# Mutating a minibinder against a glycosyltransferase

The starting design is a 69-residue minibinder with three helices and no well-defined position on its target, a glycosyltransferase. All structures and binding changes here are computed, not measured in the lab.

Target: MTRQSLVVMVKEPHPGRVKTRLGRELGMIAAAWWFRHQVARLLRRVEDPRWRLVLAVSPDAEGLASRVWPAHLPRMPQGKGDLGDRMRRIFRSLPPGPVCIVGADIPGIDRPHIARAFAALGGHDAVIGPAPDGGYWLIGLKRTTTVPARLFEGVRWSSAHARADTVASLGRCRVALVDTLSDVDEARDLSPAAAQRPAARFPPAPARPPR

Starting design: MSVFEWDNLRDEADKRTYLKHLHKFRRVFTRILDPDNPKYNLSPKGRAVWQDELADAEEDIAIVEAHLQ

Co-folded model of the target and the binder:
Amino acid sequence: MTRQSLVVMVKEPHPGRVKTRLGRELGMIAAAWWFRHQVARLLRRVEDPRWRLVLAVSPDAEGLASRVWPAHLPRMPQGKGDLGDRMRRIFRSLPPGPVCIVGADIPGIDRPHIARAFAALGGHDAVIGPAPDGGYWLIGLKRTTTVPARLFEGVRWSSAHARADTVASLGRCRVALVDTLSDVDEARDLSPAAAQRPAARFPPAPARPPR
Amino acid sequence: MSVFEWDNLRDEADKRTYLKHLHKFRRVFTRILDPDNPKYNLSPKGRAVWQDELADAEEDIAIVEAHLQ
Repeated sequence: MTRQSLVVMVKEPHPGRVKTRLGRELGMIAAAWWFRHQVARLLRRVEDPRWRLVLAVSPDAEGLASRVWPAHLPRMPQGKGDLGDRMRRIFRSLPPGPVCIVGADIPGIDRPHIARAFAALGGHDAVIGPAPDGGYWLIGLKRTTTVPARLFEGVRWSSAHARADTVASLGRCRVALVDTLSDVDEARDLSPAAAQRPAARFPPAPARPPR
Repeated sequence: MSVFEWDNLRDEADKRTYLKHLHKFRRVFTRILDPDNPKYNLSPKGRAVWQDELADAEEDIAIVEAHLQ
């Protein structure tokens, strides 16, 4: 029986390297703990017997040894390269079965969103959870065929074009769109002095130019 | 707490460290939500987001405190 896998991409929460706008209001140490807290809440909320929950960690060695993340959850390294290189590696490394990848920066993700994404792979080769700004909060593959060799090639990360470029890189795959989610709208309603989570999405590290 | 916080908080010292930070979050988020605080100009949506974060922190405080007893 083929097992569905949900992969959450996380990064080690170092002060000054996560939530830096919030860190200016709270202090950088507290903001790193708040990031850790938010990821913990997300992981509890999406854990479900219907899928295997896997953490893709970064940096590789530090994340694999980290005490920050739950010990019972399996971990895999993201490896080197830009976001596309790392997600492609995730899609190639998991046991057989559908795979969905989400970032840890969207706290509104819940079990029904994940379930609908996997359900869409029943009739499609790929699934994307769109974000309103032209990006996405989820990408998944059915993986009944080889991962497209050019997947993520040419994607303009951190731009309004990221979703469209990703769809183009999927070639002939039939792509489903599911729930539109954005945590950025709620964060941007805070005072500009609070500087909360502007455009927080997948990329835990900067993309290399050119991508 | 059958998930991340419990598994990562395997000993009393880790639980107390997390609890210390949770109390800091509660204090700061309470201050952000204070209607008399001139530092923040929260929209209704922004207020709802911070109310949810405060409620989450309070829930985790209760869970960790129960495990310390």

Each trial mutates the working design, the best binder so far. Mutations carry forward only where stated.

## Trial 1: W6R

Binder Trp6, in helix 1, has no contacts that can be reliably assigned. If W6R is applied, predicted binding goes up, and the mutation is kept. A pose emerges with Arg6 against target Ala40 and Arg41. Its flexible chain may fit better, though the nearby positive charge of target Arg44 leaves the reason unclear.

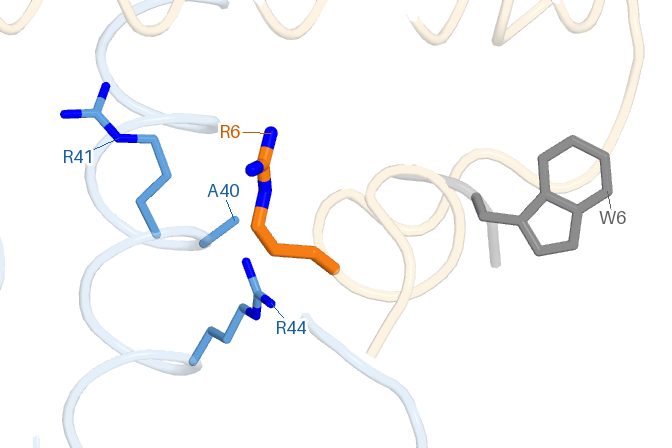
W6R beside target Ala40, Arg41 and Arg44 (blue), with the old side chain (gray) overlaid on the new pose and the new one in orange. Only one of the repeated predictions is pictured each time, with dashes for its possible hydrogen bonds; the text follows the consensus of the predictions, so the two can differ.

## Trial 2: Y18H and H21A

In helix 2, binder Tyr18 and His21 rest on target Trp33, with His21 also meeting Ala30. The mutant is predicted to fall far below the working design. Its pose becomes uncertain, perhaps because smaller side chains cover Trp33 poorly.

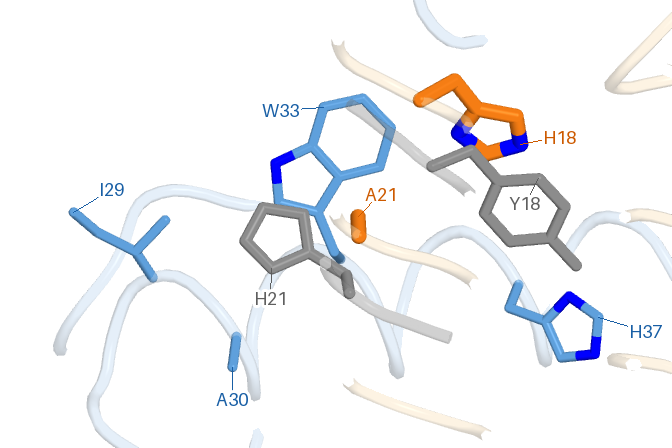
Y18H and H21A near target Ala30, Trp33 and His37.

## Trial 3: R10K and V28L

Binder loop residue Arg10 lies near like-charged target Arg67; Val28, in helix 2, touches target Leu26. The affinity prediction points down. No clear pose remains to explain why these conservative mutations hurt.

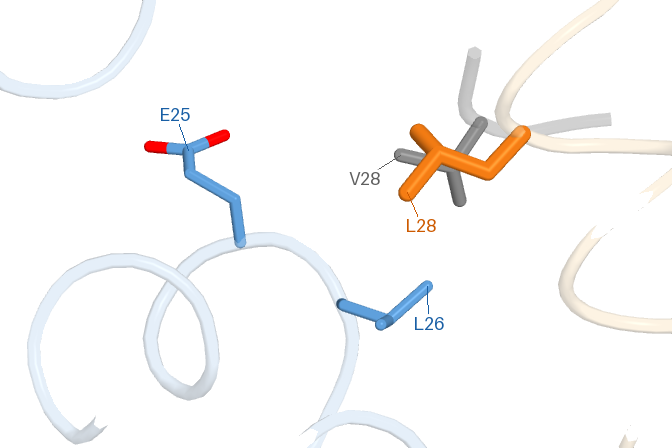
V28L beside target Glu25 and Leu26.

## Trial 4: F29I and W50Y

Binder Phe29 (helix 2) and Trp50 (helix 3) share target Trp34, and Trp50 also reaches Leu22 and Asp189. Think of this pair as roughly neutral for predicted binding. Ile29 loses steady contact, while Tyr50 hydrogen-bonds to the target's Arg188 backbone and touches Leu190. Gains may offset losses.

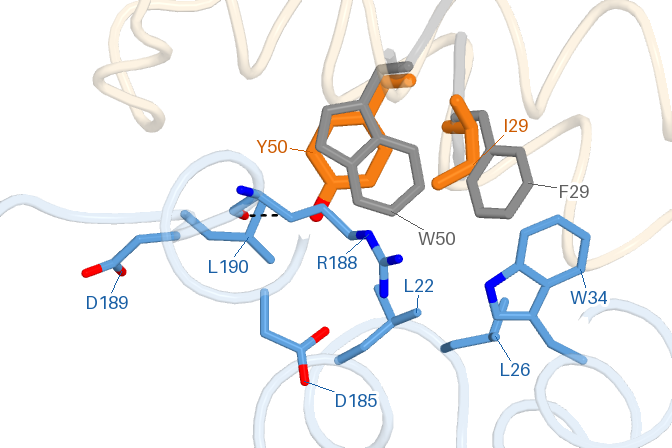
F29I and W50Y among target Leu22, Trp34, Arg188 and Leu190.

## Trial 5: D7Q and V49D

Binder Asp7 (helix 1) hydrogen-bonds to target His37 and, through its backbone, Arg36; Val49 (helix 3) grazes target Arg188. Here the mutations keep predicted binding about steady. Gln7 moves its side-chain bond to Arg36 and Asp49 makes little contact, apparently an even trade.

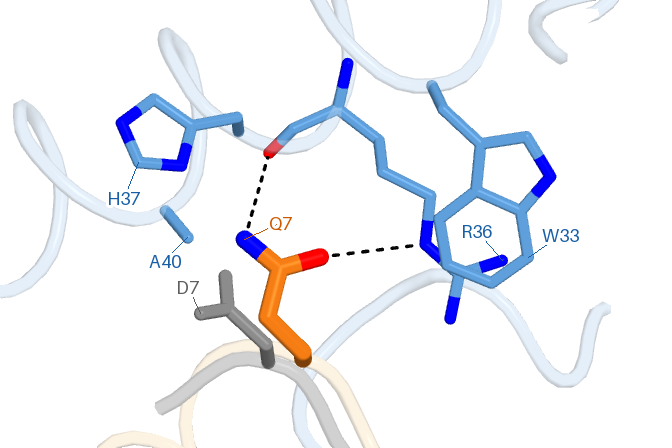
D7Q near target Arg36 and His37.

## Trial 6: R6P and Y40F

Binder Arg6 leans on target Ala40 and Arg41; loop residue Tyr40 hydrogen-bonds to target Glu25 and touches Leu190. If both are mutated, predicted binding goes down. The pose is unresolved: proline may disturb helix 1, and phenylalanine lacks the bonding hydroxyl.

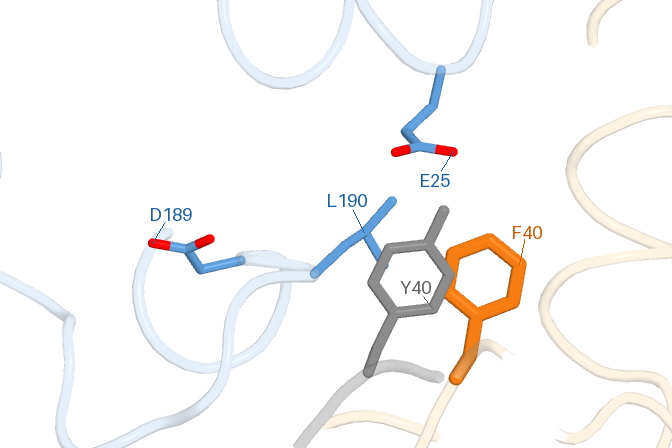
Y40F near target Glu25 and Leu190.

## Trial 7: V49Y and E53Q

In helix 3, binder Val49 grazes target Arg188, while Glu53 bonds to target Trp34 and salt-bridges Arg41. The mutant is predicted to outbind the working design and replaces it. Tyr49 meets target Pro107 and Val184 and hydrogen-bonds to Gln38 and Glu186; Gln53 bonds to target Gln38 and Arg41. The wider contact plausibly outweighs the lost salt bridge.

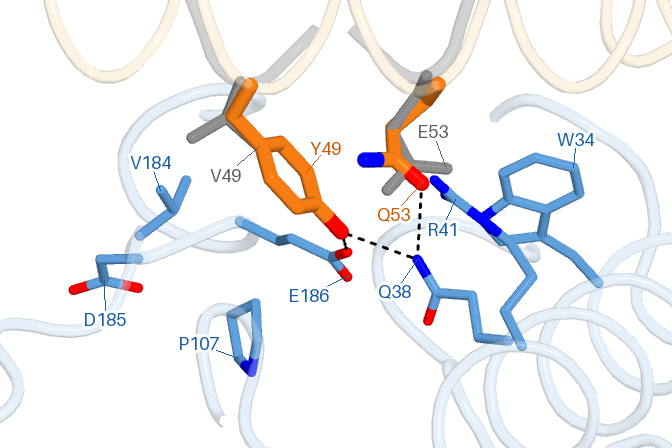
V49Y and E53Q among target Gln38, Arg41, Pro107 and Val184.

## Trial 8: N8L and Y49L

Binder loop residue Asn8 hydrogen-bonds to target Arg36 and the Arg67 backbone, and Tyr49 to target Gln38 and Glu186. The prediction flags a large drop in affinity. Both leucines lose these bonds and the pose shifts, suggesting that polar groups help position the binder.

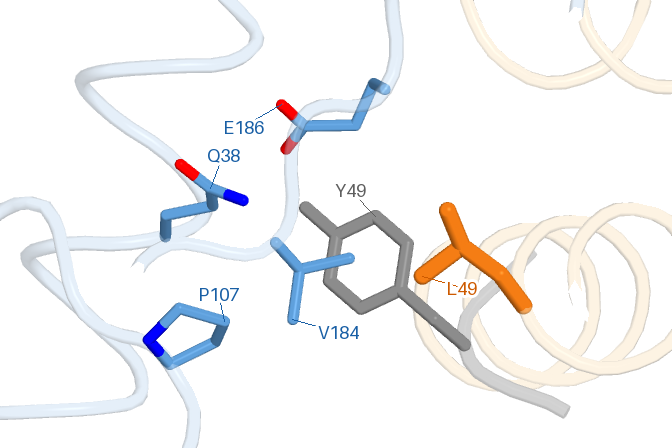
Y49L near target Gln38, Val184 and Glu186.

## Trial 9: Y18E

Binder Tyr18 lies against target Trp33 and hydrogen-bonds to His37. Think of Y18E as a downgrade to predicted binding. Glu18 only brushes Trp33, probably because a carboxylate is a poor partner for an aromatic face.

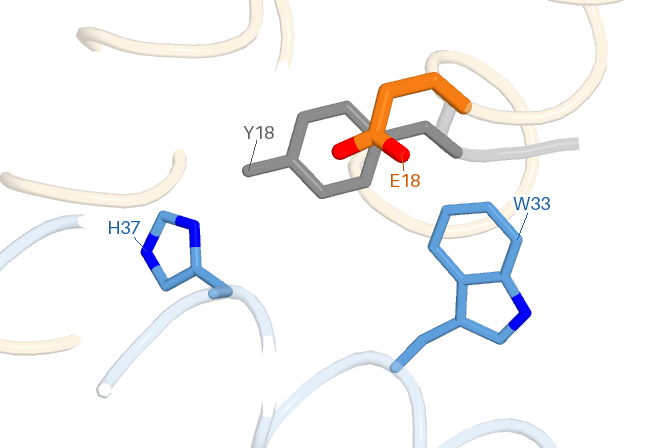
Y18E beside target Trp33 and His37.

## Trial 10: R10M, I32V and D56Y

Binder Arg10 neighbors target Arg67, Ile32 (helix 2) touches target Leu190, and Asp56 (helix 3) bonds to target His37 and Arg41. Here the mutations lower predicted binding. The pose shifts, Met10 reaches target Trp33 and Val32 retains Leu190. Tyr56 loses the hydrogen bond and salt bridge, a plausible cause.

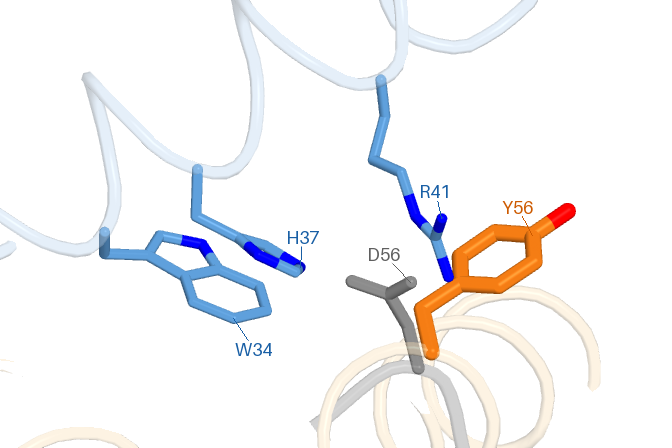
D56Y near target His37 and Arg41.

## Trial 11: Y18M and F29Y

Binder Tyr18 contacts target Trp33 and His37, and Phe29 rests on target Trp34. If both mutations are applied, predicted binding rises greatly, so they are kept. Met18 retains Trp33, while Tyr29 hydrogen-bonds to Trp34 and touches target Leu22. Nonpolar packing apparently suffices at 18, and the new hydroxyl may help, though neither effect is isolated.

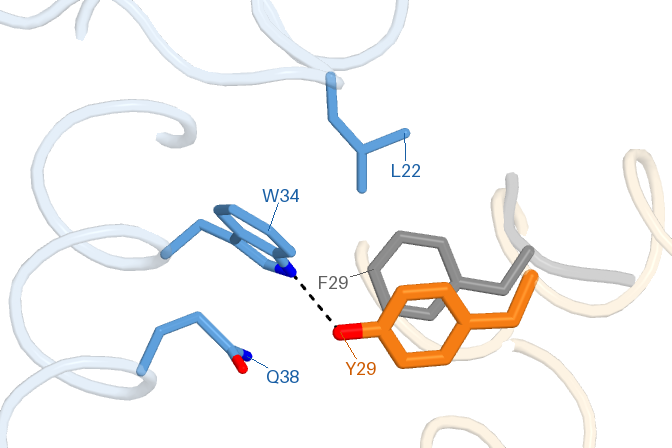
F29Y near target Leu22 and Trp34.

## Trial 12: D7Y and R10Q

Binder Asp7 bonds to target Arg36 and His37; Arg10 lies against target Arg67. The mutant is predicted to trail the working design by a wide margin. Tyr7 adds packing and Gln10 bonds to Arg67, but binder Asn8 loses its backbone bond to Arg36. The bulky ring may displace the adjacent loop.

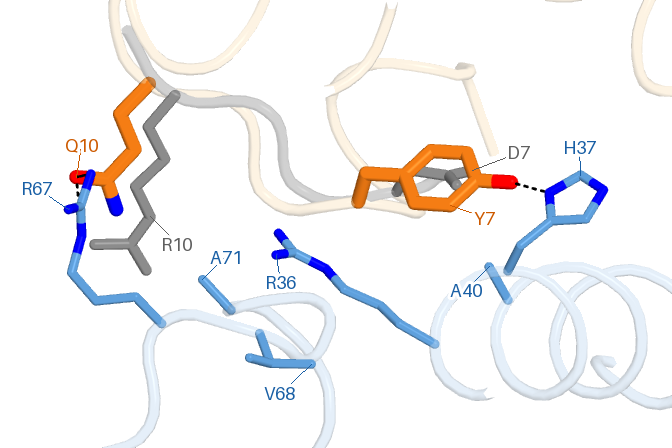
D7Y and R10Q near target Arg36, His37 and Arg67.

## Trial 13: D7Y, R10Q and V64I

The same pair is joined by a mutation at binder Val64, a helix 3 residue without steady target contact. The affinity prediction again points sharply down. Neither Gln10 nor Ile64 holds the target, and the same Asn8 bond disappears, consistent with a disturbed binder loop.

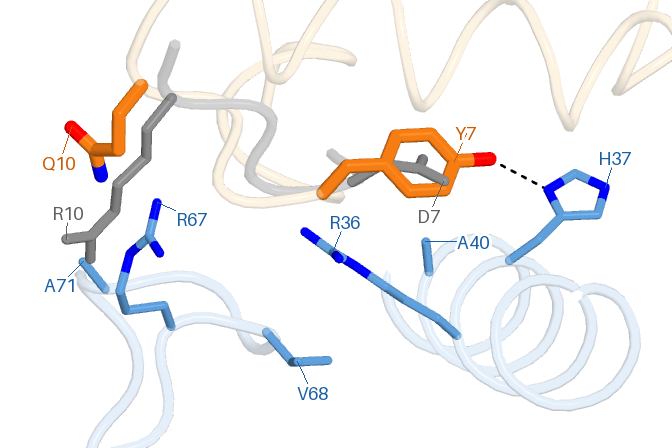
D7Y and R10Q near target Arg36, Ala40 and Arg67.

## Trial 14: W50F, D60S and V64I

In helix 3, binder Trp50 contacts target Arg21, Leu22 and Leu190, Asp60 skims target His37, and Val64 has no steady partner. Think of this trio as an upgrade to predicted binding; all three are kept. Phe50 retains both leucines, while Ser60 and Ile64 add no contacts. Binder Asp14 and Met18 newly reach target Trp33 and Arg36, respectively. Subtle reseating may help, but no single mutation can be credited.

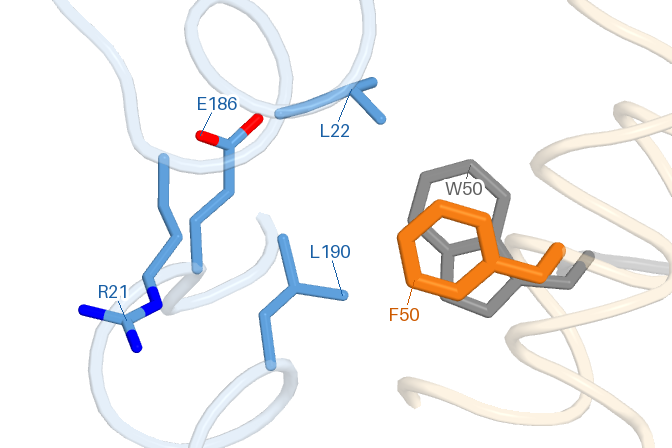
W50F among target Arg21, Leu22 and Leu190.

## Trial 15: N8I and H21F

Binder Asn8 hydrogen-bonds to the target backbone at Arg67 and Trp69; His21 covers target Ile29, Ala30 and Trp33. Here the mutations greatly lower predicted binding. Phe21 keeps its partners, but Ile8 cannot make those side-chain bonds, which may explain the loss and an accompanying shift in pose.

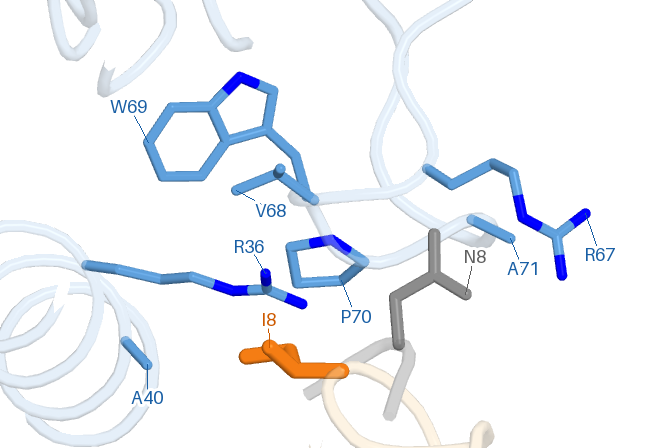
N8I near target Arg36, Arg67 and Trp69.

## Trial 16: D14Y, H21M and K39N

Binder Asp14 and His21 touch target Trp33 from helix 2, and loop residue Lys39 salt-bridges target Glu25. If all three are mutated, predicted binding goes down. Tyr14 gains target Arg36, but Met21 loses target Ile29 and Asn39 gives up the salt bridge. Either loss could contribute.

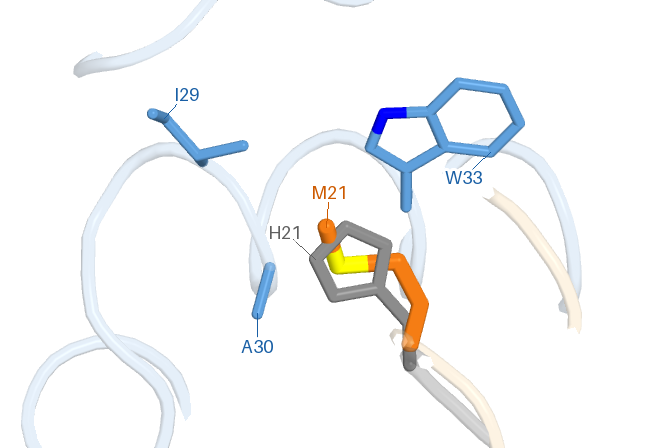
H21M beside target Ile29, Ala30 and Trp33.

## Trial 17: I32V and L42I

Binder Ile32 touches target Leu190, and loop residue Leu42 brushes target Asp189. The mutant roughly matches the working design in predicted binding. Both contacts persist, suggesting that I32V was not the main cost in trial 10.

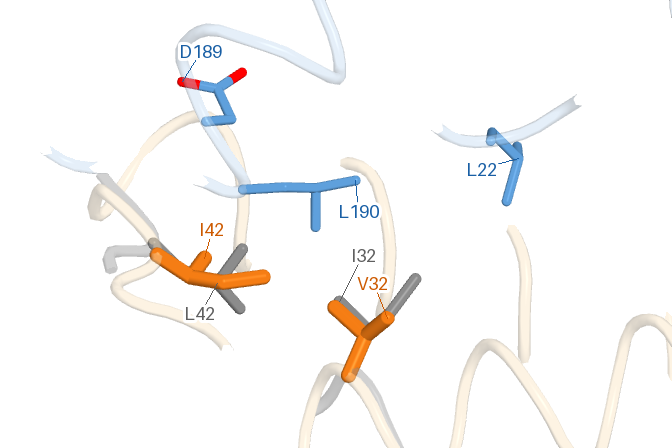
I32V and L42I near target Asp189 and Leu190.

## The final design

The best design comes from trial 14 and carries W6R, Y18M, F29Y, V49Y, W50F, E53Q, D60S and V64I. It has a confidently modelled interface and is predicted to bind far better than the start.

Final design: MSVFERDNLRDEADKRTMLKHLHKFRRVYTRILDPDNPKYNLSPKGRAYFQDQLADAEESIAIIEAHLQ

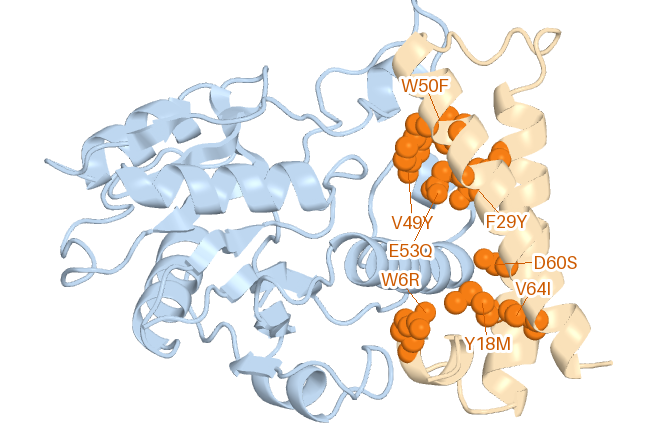
The final complex, with the target pale blue, the binder pale orange and mutated side chains as orange spheres.

## What this target wants

The predictions favor nonpolar and aromatic packing from binder Met18, His21 and Phe25 around target Trp33, with binder Tyr29 hydrogen-bonding to target Trp34. Helix 3 supplies more rings: Tyr49 against target Pro107 and Val184, and Phe50 against target Leu22 and Leu190.

Around this packing, they favor polar anchors: binder Asn8 for the target backbone at Arg67 and Trp69, Lys39 and Tyr40 for target Glu25, and Gln53 and Asp56 for target Arg41. Arginine is preferred to tryptophan at binder position 6.

They disfavor glutamate at binder position 18. More tentatively, since these mutations came in groups, they also disfavor proline at 6, tyrosine at 7 or 56, nonpolar residues at 8 and alanine at 21.